# Charge and Grease: Redesigning an Antibody Fv Against Acyl Carrier Protein

The most distinctive residue of this site is a serine, the one to which acyl carrier proteins attach their phosphopantetheine arm. The target is an acyl carrier protein from Alphaproteobacteria, though the sequence may be only one domain of it.

Target sequence: MADFQEIVEHIIGHLRKVVPPGTEIAAESRIVGDLGLDSLVVMNFVMALEDDFDVSLTMDSLAKVETVGDLARTLEALTKR

Starting antibody Fv, heavy chain (HC) and light chain (LC): VH: DVQLQESGPSLVKPSQTLSLTCSVTGDSVSSDRWSWIRKFPGNRLEYMGYVSKKGNAKYNPSLKSRISITRDTSKNQYYLDLNSVTTEDTATYYCANRLLDYWGQGTLVTVSA VL: DIVLTQSPATLSVTPGNSVSLSCRASQSVFIRFHWYQQKSHESPRLLIKFVSVLESGIPSRFSGSGSGTDFTLSINSVETEDFGMYFCQQFNQEPSTFGGGTKLEIK

The predicted pose of the binder on its target:
Amino acid sequence: MADFQEIVEHIIGHLRKVVPPGTEIAAESRIVGDLGLDSLVVMNFVMALEDDFDVSLTMDSLAKVETVGDLARTLEALTKR
Amino acid sequence: DVQLQESGPSLVKPSQTLSLTCSVTGDSVSSDRWSWIRKFPGNRLEYMGYVSKKGNAKYNPSLKSRISITRDTSKNQYYLDLNSVTTEDTATYYCANRLLDYWGQGTLVTVSA
Amino acid sequence: DIVLTQSPATLSVTPGNSVSLSCRASQSVFIRFHWYQQKSHESPRLLIKFVSVLESGIPSRFSGSGSGTDFTLSINSVETEDFGMYFCQQFNQEPSTFGGGTKLEIK
């Protein structure tokens, strides 16, 4: 239902709550490497996305995710039929 | 501060439907995922299922479509219906939020002829 | 379903001593793992989330460790208020499951 860009914007909205103000966030941003988030913050963020999109984000699928865009593609695939 | 409280009958006859209500205060029932958990005699806990922020339910497969979890946003409540109960469904039933950091006080439901 | 096996079933301790409670998962649950305390006639109380993060309001004598399949709850210098049941939970795979519990009782 939501397209890739809408999902990216949604992810960025959650990330702004946990990164320093003024941090640049784009689809190319690496969630761990560029944004500096520790594992607990990442887990809480993942849970919020699971609830918002009503999906289950397995640790196997998350292991393949490096960037915001990767996560958006994963969410897009899980919400499309 | 979130508070949850279970209400419903304490005694249900076999083959009937067990119906419980969870009343939520301090948060909107539409703003979180809300769970039902039960504790059997002998201290075994079972996660029964939840209603999501979108109003969709997911259930423990062990309950084999006997279970229904629904909500009413205007009353700020969510509900458990468990069909075709047997004495094995005797347990203390709890409602709880997504993180399981807020629990109701629990209500004992006995299934007995 | 992922089975969580808690040991020992009962642990007797003199207040002031330290204890460790074990929980083992039948397959990896990564860090999607919590610990709960339940005292008589009370609802479960979240103690430790994501293996090792202490919940707000929980005394610092509680700590959690482990990863994957082996997890430990440690209580340093047990106090009389700590006696009761302790449960582990995984939420890595649906359905979420709980361990069978460890009863901590006065020696």

Structures and outcomes alike are computed, not measured: "above" and "below" say how a structure prediction model scored a mutant's interface against that of the incumbent, the best design so far. Residues are numbered sequentially along each chain.

The serine is target Ser39. Near it lay a greasy patch that included target Leu40, Met43, Met47 and Met59, and an acidic stretch of Glu50, Asp51, Asp52 and Asp54. In the starting model, the LC mostly covered the grease, while the HC supplied arginines and lysines to the acids.

## 1. HC R33G/S52P with LC R32F

This triple mutant scored far below the incumbent. HC Arg33 (CDR-H1) had formed a salt bridge with target Asp51, HC Ser52 (CDR-H2) a hydrogen bond with Asp54, and LC Arg32 (CDR-L1) a salt bridge with Glu50 and a hydrogen bond to the backbone of Leu57. The model found no placement it trusted for the mutant, so its new contacts could not be read. Removing two positive charges from an acidic site may have contributed, but the three mutations could not be separated. The incumbent stayed.

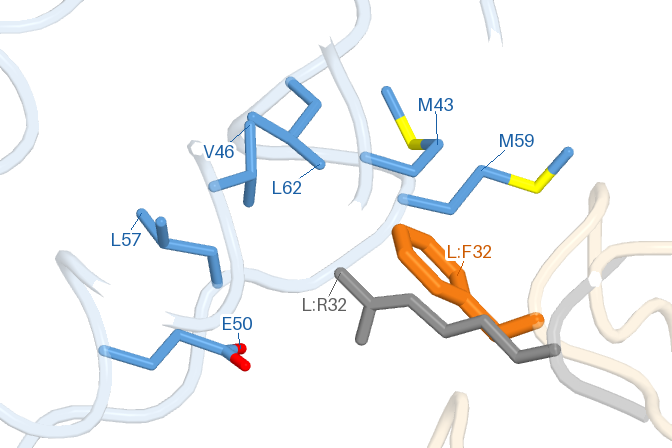
LC R32F is shown with the old side chain in gray, the new one in orange, and target Met43, Val46, Glu50, Leu57, Met59 and Leu62 in blue. Only one of the repeated predictions is pictured each time, with dashes for its possible hydrogen bonds; the text counts only contacts that most of the models share.

## 2. LC R32G

Scoring level with the incumbent, this mutant did not replace it. Glycine has no side chain, and the contacts of LC Arg32 with target Glu50, Leu57 and Met59 disappeared. Others appeared: HC Arg33 hydrogen-bonded to the backbone of Val55, and LC Asn92 touched Met59. These gains may have offset the loss.

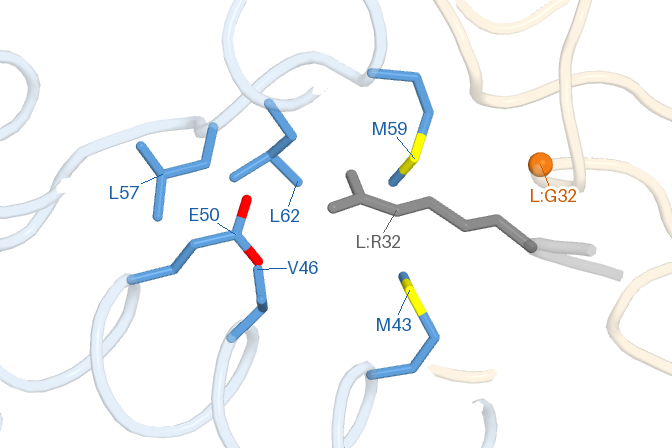
LC R32G is shown with target Met43, Val46, Glu50, Leu57, Met59 and Leu62.

## 3. HC R33T/R98K with LC I31S/F91Y

The quadruple mutant fell far below the incumbent, which was retained. HC Arg33 had paired with target Asp51, and HC Arg98 (CDR-H3) with both Glu50 and Asp51. LC Ile31 (CDR-L1) had rested on Met43, and LC Phe91 (CDR-L3) had made only slight contact with Met47. No reliable pose emerged. R98K kept its positive charge whereas R33T lost one, a possible factor, but the test could not assign blame.

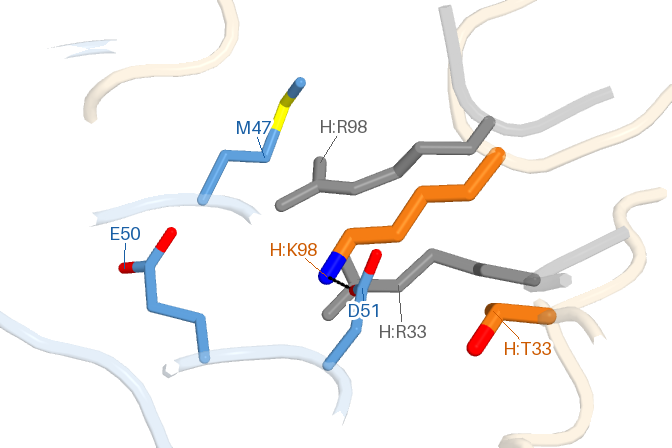
HC R98K and HC R33T are shown with target Met47, Glu50 and Asp51.

## 4. LC F30H

There was no real change in score, and the incumbent stood. LC Phe30 (CDR-L1) had lain against target Met59, and His30 did the same. Both side chains are aromatic rings, which probably explains why one could stand in for the other.

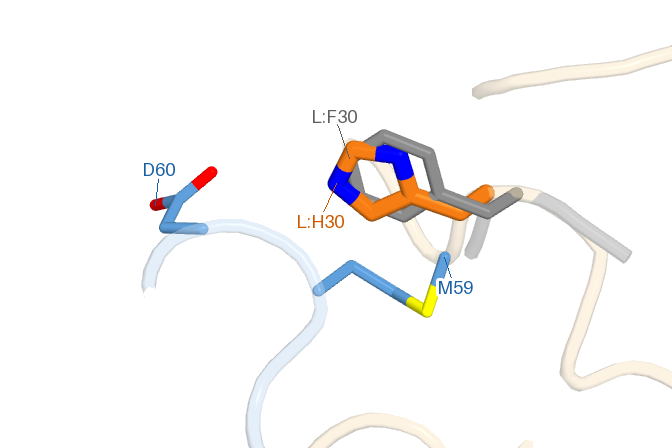
LC F30H is shown with target Met59 and Asp60.

## 5. LC R32M

This mutant scored below the incumbent and was set aside. Methionine gave up the salt bridge with target Glu50 and the hydrogen bond to the backbone of Leu57, and rested on Met43 instead. Lost charge alone was not a sufficient explanation, since glycine had lost the same contacts and held level. The contacts did not settle why methionine did worse.

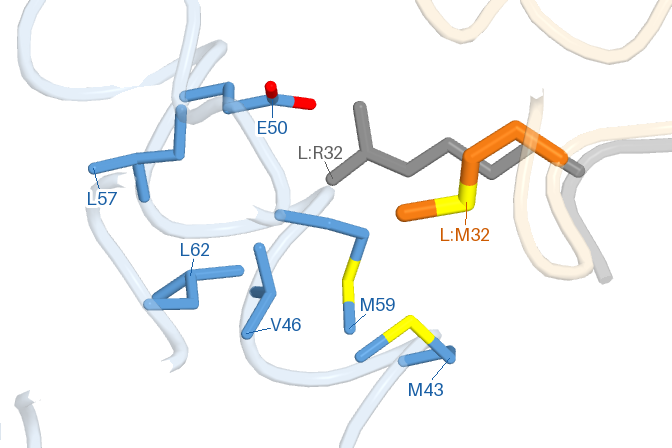
LC R32M is shown with target Met43, Val46, Glu50, Leu57, Met59 and Leu62.

## 6. HC S52D

A single mutation took the score far below the incumbent, which remained in place. HC Ser52 (CDR-H2) had hydrogen-bonded to target Asp54. The model offered no dependable pose with aspartate there, but a negative charge brought near Asp54 would be expected to repel it.

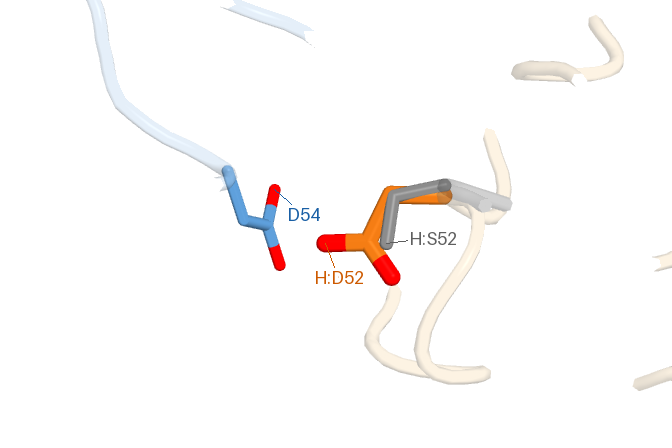
HC S52D, laid onto the earlier design's pose, is shown with target Asp54.

## 7. HC N56D

Here too the score dropped below the incumbent's, though less steeply, and the mutation was not kept. HC Asn56 (CDR-H2) had hydrogen-bonded to target Asp54; Asp56 instead set one negative charge close to another. That repulsion probably outweighed new contacts from HC Ser52 to Asp54 and from LC Arg32 to Met43.

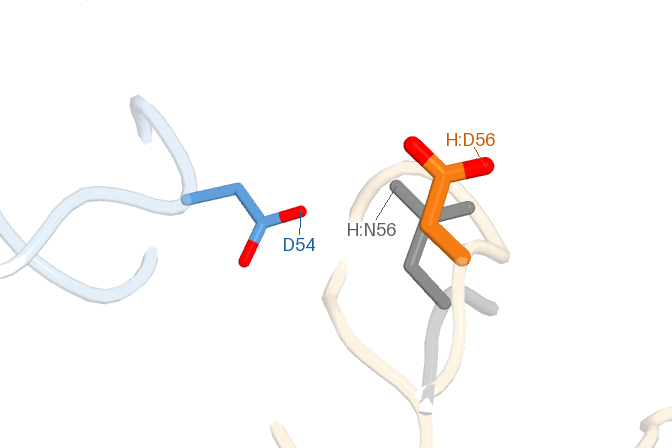
HC N56D is shown with target Asp54.

## 8. LC F30W

This mutant scored above the incumbent and took its place. LC Phe30 had touched only target Met59, whereas Trp30 reached Val42, Met43, Met59 and Leu62. The larger aromatic surface probably suited this hydrophobic patch better. LC Arg32 also came to rest on Met43.

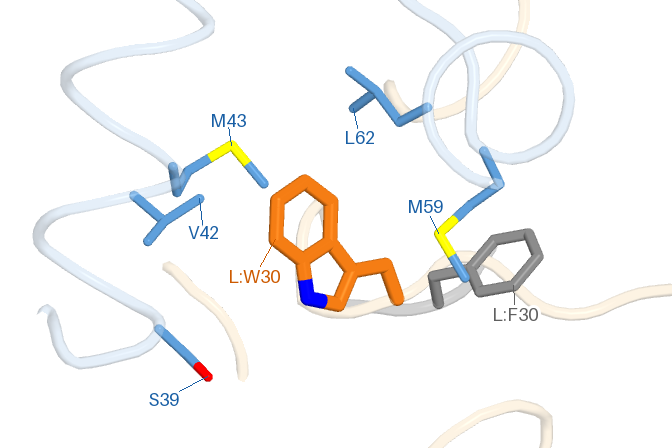
LC F30W is shown with target Ser39, Val42, Met43, Met59 and Leu62.

## 9. HC R98S with LC S28Y/F91A/N92D

The quadruple mutant scored above the incumbent, and all four mutations were carried forward. HC Ser98 lost the salt bridges of Arg98 with target Glu50 and Asp51, and LC Ala91 lost Phe91's contact with Met47. In exchange, LC Tyr28 (CDR-L1) settled against Met59, and LC Asp92 (CDR-L3) formed a backbone-to-backbone hydrogen bond with the same residue. HC Lys53 gained a salt bridge with Asp51, which may have softened the loss of Arg98. How much each mutation contributed remained unknown.

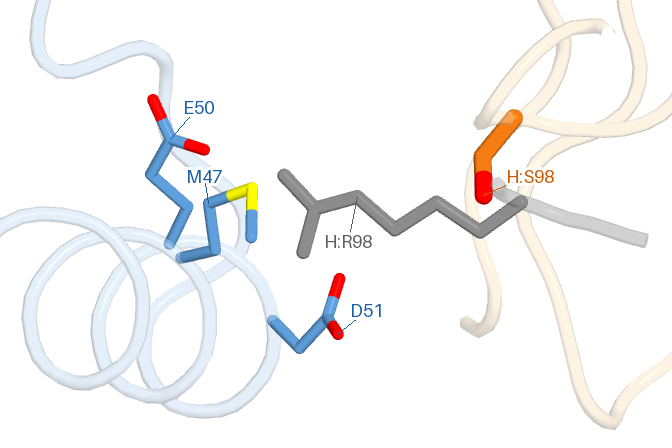
HC R98S is shown with target Met47, Glu50 and Asp51.

## 10. LC R32W

Far below the incumbent, this mutant was rejected. LC Arg32 had touched target Met43, paired with Glu50 and hydrogen-bonded to the backbone of Leu57. With tryptophan the model could not settle on a credible pose. A bulky, uncharged ring was perhaps harder to accommodate here than the empty space left by glycine, which had been tolerated in an earlier background.

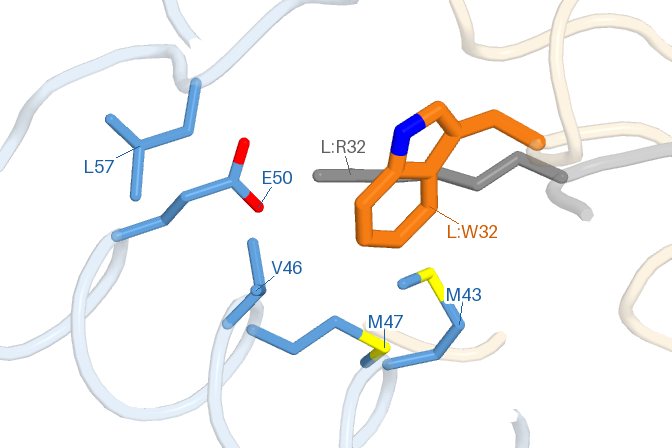
LC R32W is shown with target Met43, Val46, Met47, Glu50 and Leu57.

## 11. HC R33D/K53F/K58Q with LC I31R

The score collapsed to far below the incumbent's, and the incumbent was kept. HC Arg33 and HC Lys53 had both formed salt bridges with target Asp51, HC Lys58 had grazed Ser56, and LC Ile31 had covered Ser39, Leu40 and Met43. The mutant's pose was too uncertain to interpret. Placing HC Asp33 near the target's acids was a likely source of repulsion, though its share could not be isolated.

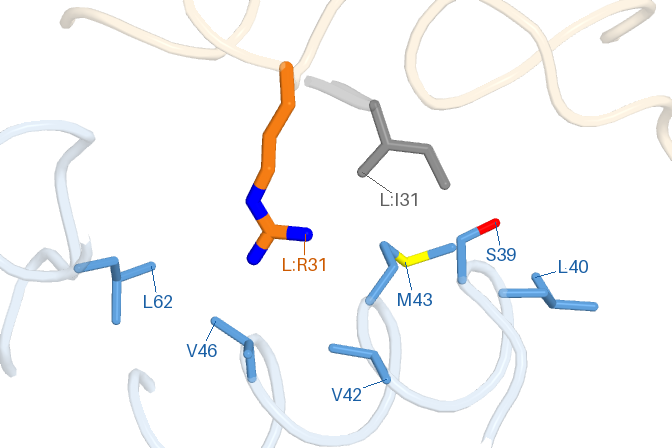
LC I31R is shown with target Ser39, Leu40, Val42, Met43, Val46 and Leu62.

## 12. LC I31S/R32S/D92T

This triple mutant also scored far below the incumbent and was dropped. It replaced LC Ile31, which had lain on target Ser39, Leu40 and Met43; LC Arg32, with its salt bridge to Glu50; and LC Asp92, whose backbone had bonded to that of Met59. No trustworthy interface was predicted. Small, polar Ser31 would be expected to cover the grease poorly, but the three effects remained entangled.

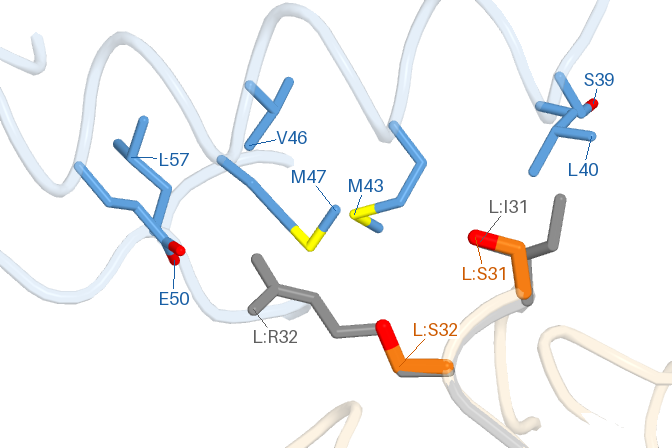
LC I31S and LC R32S, laid onto the earlier design's pose, are shown with target Ser39, Leu40, Met43, Val46, Met47, Glu50 and Leu57.

## 13. HC K58Y with LC F50V/E94I

Scoring above the incumbent, this triple mutant became the new one. HC Tyr58 (CDR-H2) hydrogen-bonded to both the side chain and the backbone of target Asp54, where Lys58 had barely met Ser56. LC Val50 (CDR-L2) gave up Phe50's contact with Met47 but kept Leu40 and Met43 and added Ser39. LC Ile94 (CDR-L3) lost Glu94's hydrogen bond to Ser56 yet stayed on Thr58. HC Arg33 now paired with Glu50 as well as Asp51, perhaps strengthening the charge match. The gain belonged to the set, not to any one mutation.

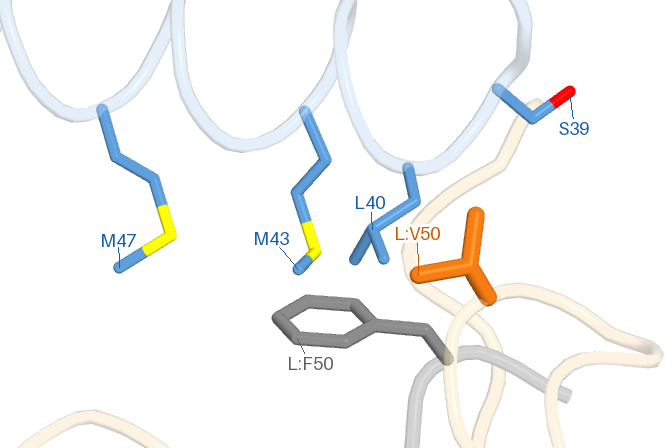
LC F50V is shown with target Ser39, Leu40, Met43 and Met47.

## 14. LC Y28S/V50A/I94F

This mutant landed far below the incumbent, which held its position. LC Ser28 still touched target Met59, but Ala50 kept only Met43 of Val50's three contacts, and Phe94 lost Ile94's hold on Thr58. Hydrogen bonds from LC Asp92 and LC Gln93 to the backbone of Met59, and from Gln93 to that of Asp60, vanished too. Alanine's smaller surface may have been part of the problem, alongside the other two mutations.

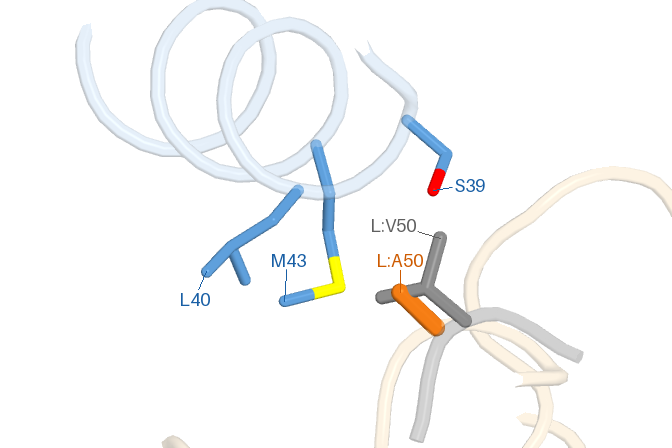
LC V50A is shown with target Ser39, Leu40 and Met43.

## 15. HC R33Q

Alone, this mutation scored far below the incumbent and was not adopted. HC Arg33 had formed salt bridges with target Glu50 and Asp51 and hydrogen-bonded to the backbone of Met47; Gln33 kept only a hydrogen bond to Asp51. Glutamine is polar but uncharged, so the lost charge pairing was the likeliest cause. LC Gln93 also lost its contacts with Met59 and Asp60.

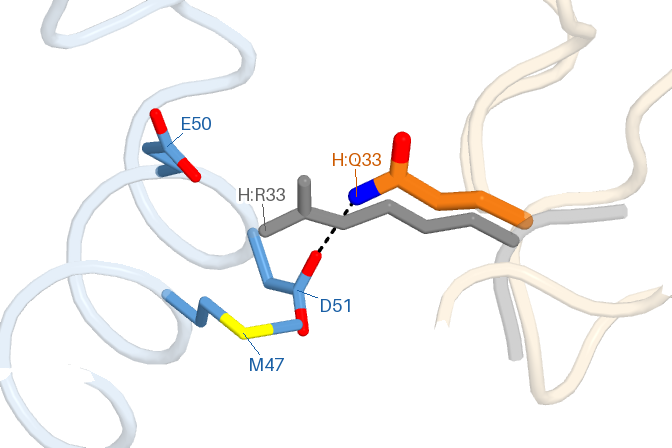
HC R33Q is shown with target Met47, Glu50 and Asp51.

## The final design

The best design was the mutant from section 13, which scored far above the starting antibody. It carried HC K58Y/R98S and LC S28Y/F30W/F50V/F91A/N92D/E94I.

Final design: VH: DVQLQESGPSLVKPSQTLSLTCSVTGDSVSSDRWSWIRKFPGNRLEYMGYVSKKGNAYYNPSLKSRISITRDTSKNQYYLDLNSVTTEDTATYYCANSLLDYWGQGTLVTVSA VL: DIVLTQSPATLSVTPGNSVSLSCRASQYVWIRFHWYQQKSHESPRLLIKVVSVLESGIPSRFSGSGSGTDFTLSINSVETEDFGMYFCQQADQIPSTFGGGTKLEIK

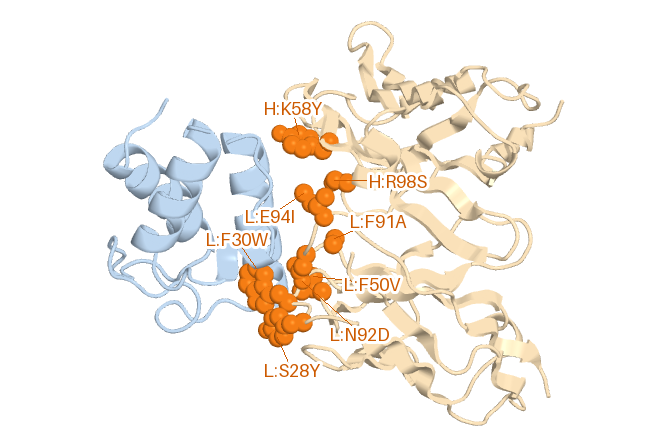
The whole final complex is shown with the target in pale blue, the binder in pale orange, and the side chains that differ from the start as orange spheres.

## What this target wants from a binder

The predictions favored positive charge opposite target Glu50 and Asp51. HC position 33 was the clearest case: arginine served well, glutamine alone failed badly, and glycine, threonine and aspartate appeared only in failing sets. HC position 98 was less demanding, since serine there was part of an improved set.

Around target Asp54, the predictions favored uncharged side chains able to hydrogen-bond: serine at HC 52, asparagine at HC 56 and, within a winning set, tyrosine at HC 58. Aspartate was penalized at both 52 and 56.

Over Val42, Met43, Met59 and Leu62, they favored a broad aromatic at LC 30, with tryptophan ahead of phenylalanine and histidine. Isoleucine at LC 31 and valine at LC 50 suited the grease beside Ser39, although their replacements were tested only in combination.

LC position 32 called for caution. Arginine worked and glycine matched it in the starting design, but methionine did worse and tryptophan much worse, so uncharged bulk was best avoided there.